# A helical minibinder against a high-potential iron-sulfur protein

The target, the high-potential iron-sulfur protein of Rhodoferax fermentans: AAPLVAETDANAKSLGYVADTTKADKTKYPKHTKDQSCSTCALYQGKTAPQGACPLFAGKEVVAKGWCSAWAKKA

The starting binder, 89 residues long: HLHILENNYRSFLKALRIIRKQMKNPTPEEIKMLRDAEIRGRKIFLRNVRIVRKAGGLSEAEVRKIATGMTFDMTQLLIPIIEKVKERD

Folding the sequences together gives this model.
Amino acid sequence: AAPLVAETDANAKSLGYVADTTKADKTKYPKHTKDQSCSTCALYQGKTAPQGACPLFAGKEVVAKGWCSAWAKKA
Amino acid sequence: HLHILENNYRSFLKALRIIRKQMKNPTPEEIKMLRDAEIRGRKIFLRNVRIVRKAGGLSEAEVRKIATGMTFDMTQLLIPIIEKVKERD
Repeated sequence: AAPLVAETDANAKSLGYVADTTKADKTKYPKHTKDQSCSTCALYQGKTAPQGACPLFAGKEVVAKGWCSAWAKKA
Repeated sequence: HLHILENNYRSFLKALRIIRKQMKNPTPEEIKMLRDAEIRGRKIFLRNVRIVRKAGGLSEAEVRKIATGMTFDMTQLLIPIIEKVKERD
């Protein structure tokens, strides 16, 4: 199985990734809401799984309850 | 081990395609931003393929380290586009 993204990974820092959306930096990302998470994001490939692939974090998996600044509403 | 780079590049293209869909009726500037990111992403990919081929005999771990750096470089191309999408909200 692919490793989980670490919040300290350079790519994760660039995107403000947190493994728990309630921990997002609302000062840096004021548009964040708790309803935004990887599980509701257009980029998330894990469907209903608790972790899964995201094309922004190739080779690793994100936590479904996580969030990053690239969060996009499903179309 | 080039498939590792190829898979990561395919992920970049997938991300770009999904982000593009968030830009309903993109302006000429936004279209150029997307095209430039695709062109630059391809250049980054091909540069890394040449590095791996020229080195020859790299282990899977060594190629994965290169691919991680490549993915970081490609992410930097996406950040301004993501910011542009958020301005539409």

The binder's helix 1 lies across target loops bearing Ala42, Leu43, Gln45, Pro55 and Ala58. Helix 3 runs from the target's helical Ala10, Asn11, Ser14 and Leu15 to its loop around Ser69. All structures and binding outcomes here are computed, not measured. Each round modifies the working design, the best sequence so far, and only improvements carry forward.

## The two contact helices

Round 1 tries S11Q+Q22L+F72H+T75I. Binder Ser11 touches target Pro55, Gln22 meets target Ala72, Phe72 covers target Ala10 and Asn11, and Thr75 meets target Asn11 and Leu15. The variant is predicted to be affinity-neutral. Gln11 adds target Ala58, Leu22 shifts to target Ala42 and Ala75, and Ile75 meets target Leu15 and Leu56. Hydrogen bonds lost by binder Lys14 and Lys86 may offset this packing.

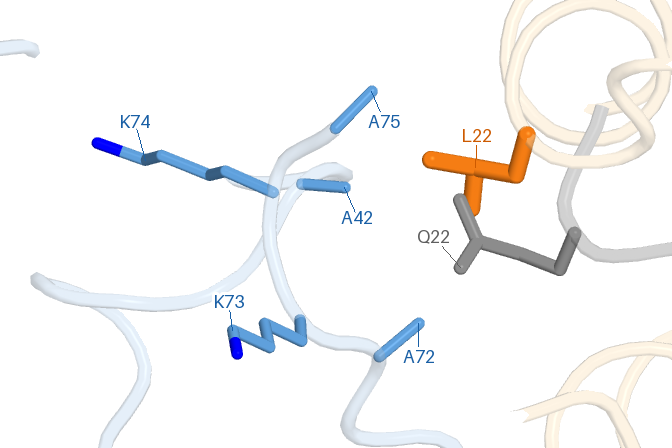
Q22L beside target Ala42, Ala72 and Ala75, with the old side chain gray, the new one orange and target residues blue. These views use one predicted model apiece and draw its polar contacts as dashes; the text counts only contacts that most of the models share.

Round 2 tries N8F+A15H+T75H+K86W. Alongside Thr75, this changes binder Asn8, against target Ala58; Ala15, against target Pro55; and Lys86, hydrogen-bonded to target Lys31, Ser69 and Trp71. The binder is predicted to bind far worse than the working design. It cannot be placed reliably, so contacts offer no explanation, though four larger side chains may crowd the interface.

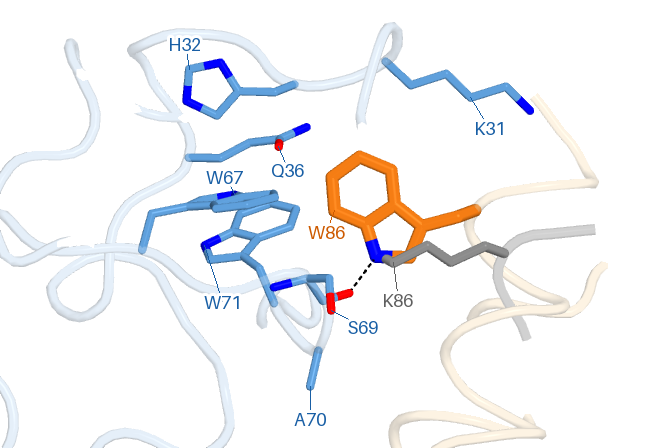
K86W with target Lys31, His32, Trp67, Ser69 and Trp71.

Round 3 makes N8H alone, where binder Asn8 touches target Ala58. This sequence is computed to bind more tightly and becomes the working design. His8 has the same partner, so the gain has no obvious source; perhaps a ring covers that methyl group better.

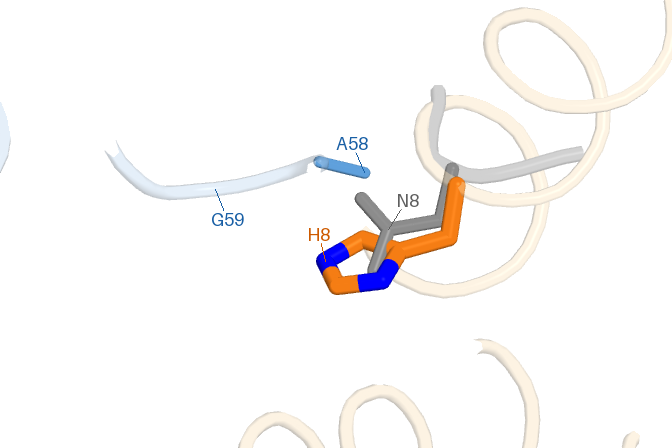
N8H beside target Ala58 and Gly59.

## Around the target's Pro55 loop

Round 4 tries S11Q+K14L+I19L+D89N. Binder Ser11 and Lys14 touch target Pro55, Lys14 also hydrogen-bonds to target Gln45, and Ile19 and Asp89 have no stable partners. The change is modelled as affinity-neutral. Gln11 adds target Ala58, Leu14 rests against target Gln45, and Gln22 shifts toward the target's C terminus. Lost hydrogen bonds, including that from binder Gln76 to target Ser14, may cancel any benefit.

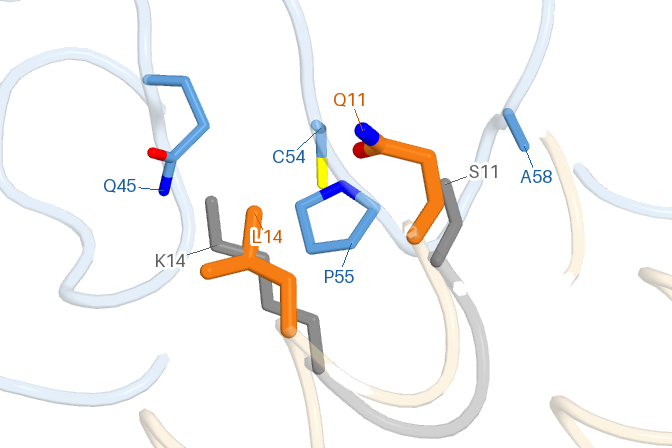
S11Q+K14L with target Gln45, Cys54, Pro55 and Ala58.

Round 5 makes A15F, replacing the binder methyl group that sits against target Pro55. Predicted binding is far worse, and no dependable complex emerges. The likely reason is that helix 1 approaches too closely here to admit a ring, which could also apply to histidine in round 2.

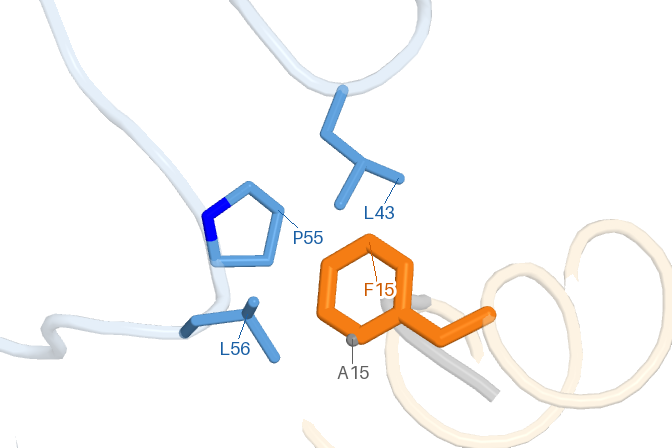
A15F with target Leu43, Pro55 and Leu56.

Round 6 makes T71S, where binder Thr71 grazes target Asn11, Leu56 and Ala58. The sequence is expected to bind more loosely. Ser71 retains only a glancing contact with target Ala58, and contacts shift along both helices. Threonine's methyl group may help seat helix 3 despite its light touch.

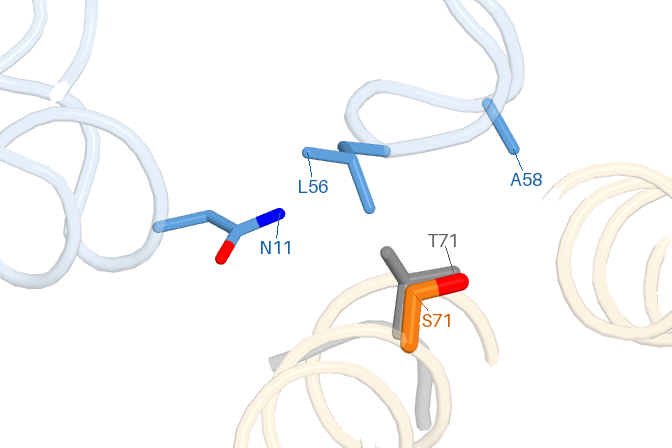
T71S with target Asn11, Leu56 and Ala58.

## Helix 1 and the end of helix 3

Round 7 tries S11Q+K14L+K86Q. Binder Ser11 and Lys14 meet target Pro55, with Lys14 bonded to target Gln45, while Lys86 hydrogen-bonds to target Lys31 and Ser69. The variant is predicted to enhance affinity, and all three substitutions are kept. Gln11, Leu14 and Gln22 arrange themselves as in round 4, and Gln86 bonds to the backbone of target Ser69 and Trp71. An amide, both donor and acceptor, suits exposed backbone. The contrast with round 4 points toward K86Q but does not isolate it.

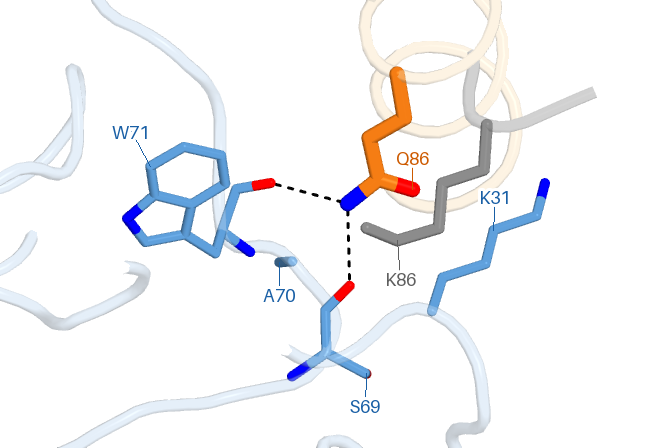
K86Q with target Lys31, Ser69, Ala70 and Trp71.

Round 8 tries Q11N+Q86K+D89N. Binder Gln11 spans target Pro55 and Ala58, Gln86 holds those backbone bonds, and Asp89 now touches target Lys73. The binder is computed to bind far worse. Its Asn11 keeps the same partners, but Lys86 misses target Trp71, Asn89 disengages, and Gln22 loses target Ala42, Lys74 and its bond to target Ala75. Weaker anchoring near the target's C terminus seems likely, with no single substitution clearly responsible.

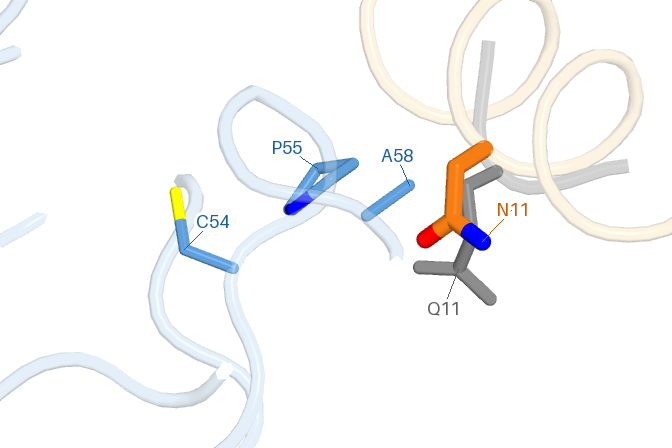
Q11N with target Cys54, Pro55 and Ala58.

Round 9 tries A15W+T71W+Q86W, at binder sites facing target Pro55, the Leu56 region and the Ser69 loop, respectively. The sequence is predicted to bind far more loosely. No trustworthy arrangement remains to inspect, but round 5 suggests that bulk at binder position 15 could be enough.

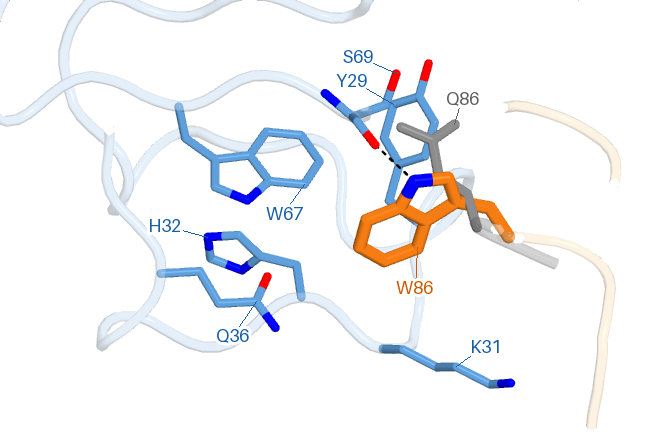
Q86W with target Tyr29, Lys31, His32, Trp67 and Ser69, the old binder superimposed on the new pose.

## Facing the target's helix

Round 10 makes T75V, where binder Thr75 now only brushes target Leu15 and Leu56. The change is modelled as affinity-neutral. Val75 sits more firmly against both leucines, yet the hydroxyl and the similarly sized methyl appear interchangeable here.

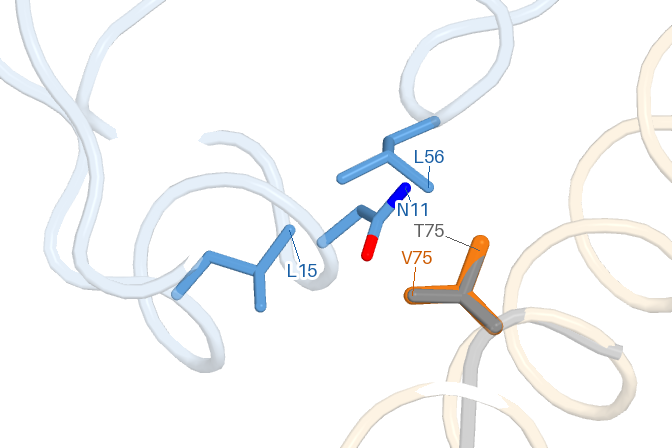
T75V with target Asn11, Leu15 and Leu56.

Round 11 tries L14K+I51D+F72H+Q76G. Binder Leu14 touches target Gln45, Ile51 has no partner, Phe72 covers target Ala10, Asn11 and Ser14, and Gln76 hydrogen-bonds to that serine. Predicted binding is worse than the working design's. Lys14 regains its bond to target Gln45, and His72 bonds to target Ser14 but leaves target Ala10. Gly76 makes no lasting contact and, as a poor helix former, is a plausible but unproven cause.

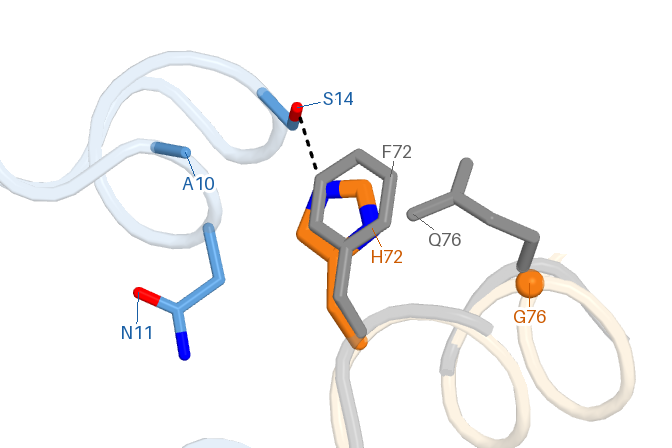
F72H+Q76G with target Ala10, Asn11 and Ser14.

## The target's C terminus and the periphery

Round 12 tries Q22L+F72H+D89N. Binder Gln22 meets target Ala42, Lys74 and Ala75, bonding to the last one's backbone; Phe72 covers the target helix, and Asp89 touches target Lys73. Computed tightness is about unchanged. Leu22 keeps the packing without the bond, and Asn89 loosens its contact. New hydrogen bonds, from His72 to target Asn11 and from Thr75 to the backbone of target Leu56, may compensate.

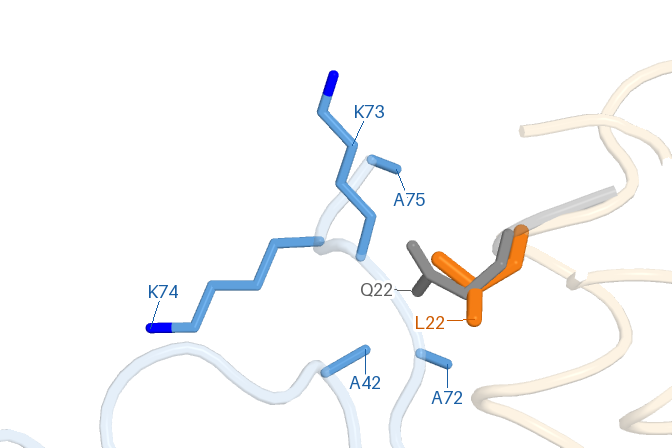
Q22L with target Ala42, Lys73, Lys74 and Ala75.

Round 13 makes I51D alone, on binder helix 2, where Ile51 has no regular contact with the target. The variant is predicted to be affinity-neutral. Asp51 also stays clear, although binder His8 gains a bond to the backbone of target Ala58. This substitution probably did not drive the loss in round 11.

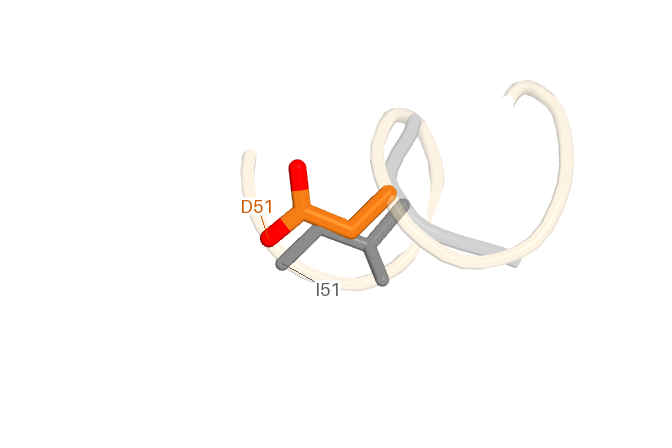
I51D, with no target residue near enough to draw.

Round 14 tries Q22L+I51D+T68D+R88K. Binder Gln22 holds the target's C terminus, Thr68 skims target Asn11, and Ile51 and Arg88 lack partners. The binder is expected to bind slightly better, and all four substitutions carry forward. Leu22 retains the packing, while Asp68 lightly contacts target Ala58 and Lys60. Attraction to that lysine could explain the small gain, but T68D is never tested alone.

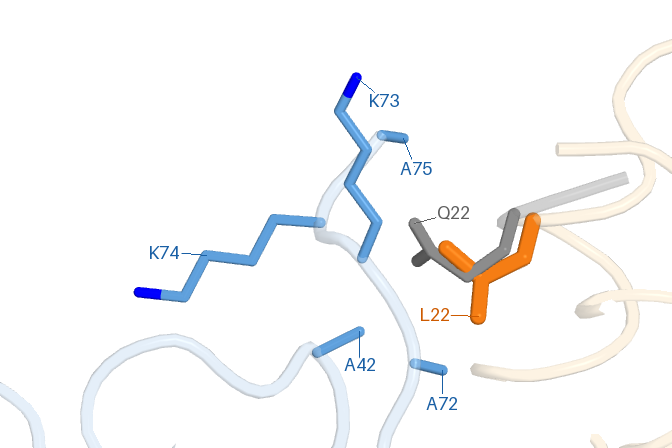
Q22L with target Ala42, Ala72, Lys74 and Ala75.

Round 15 makes H8F, where binder His8 rests on target Ala58. Predicted tightness is about the same, so histidine stays. Phe8 covers target Ala58 and Gly59, suggesting that either ring serves and that phenylalanine here was not the main problem in round 2.

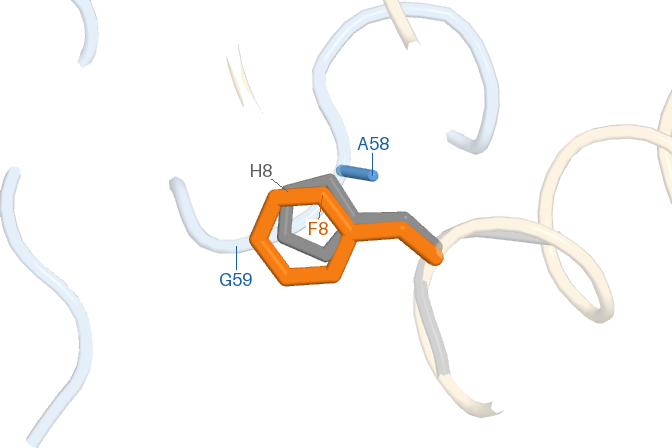
H8F beside target Ala58 and Gly59.

## The whole interface

The best design is that of round 14, carrying N8H+S11Q+K14L+Q22L+I51D+T68D+K86Q+R88K. Its interface is confidently modelled, and it is predicted to bind far better than the start.

Its sequence: HLHILENHYRQFLLALRIIRKLMKNPTPEEIKMLRDAEIRGRKIFLRNVRDVRKAGGLSEAEVRKIADGMTFDMTQLLIPIIEKVQEKD

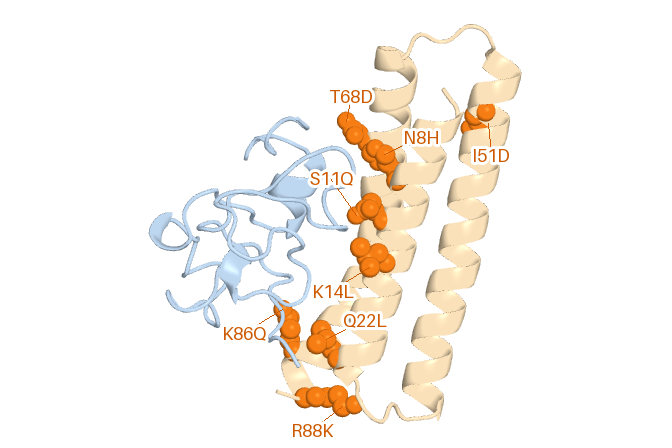
The final complex, with the target pale blue, the binder pale orange and side chains that differ from the start as orange spheres.

On binder helix 1, the predictions favor a ring at position 8 against target Ala58 and a small residue, alanine, at 15 against target Pro55. Gln11 and Leu14 cover that loop and target Gln45, though their support comes only from combinations. Binder Ile18, never varied, meets target Ala42 and Leu43, and position 22 accepts glutamine or leucine.

On helix 3, they favor threonine over serine at 71, threonine or valine at 75 and, on evidence from combined substitutions, hydrogen-bonding glutamines at 76 and 86, facing target Ser14 and the backbone of target Ser69 and Trp71. Binder Phe72 and the unvaried Ile79 and Ile82 supply nonpolar cover for the target's helix and its Ala70. The predictions argue most clearly against bulk at binder position 15, and more tentatively against glycine at 76 or lysine or tryptophan at 86.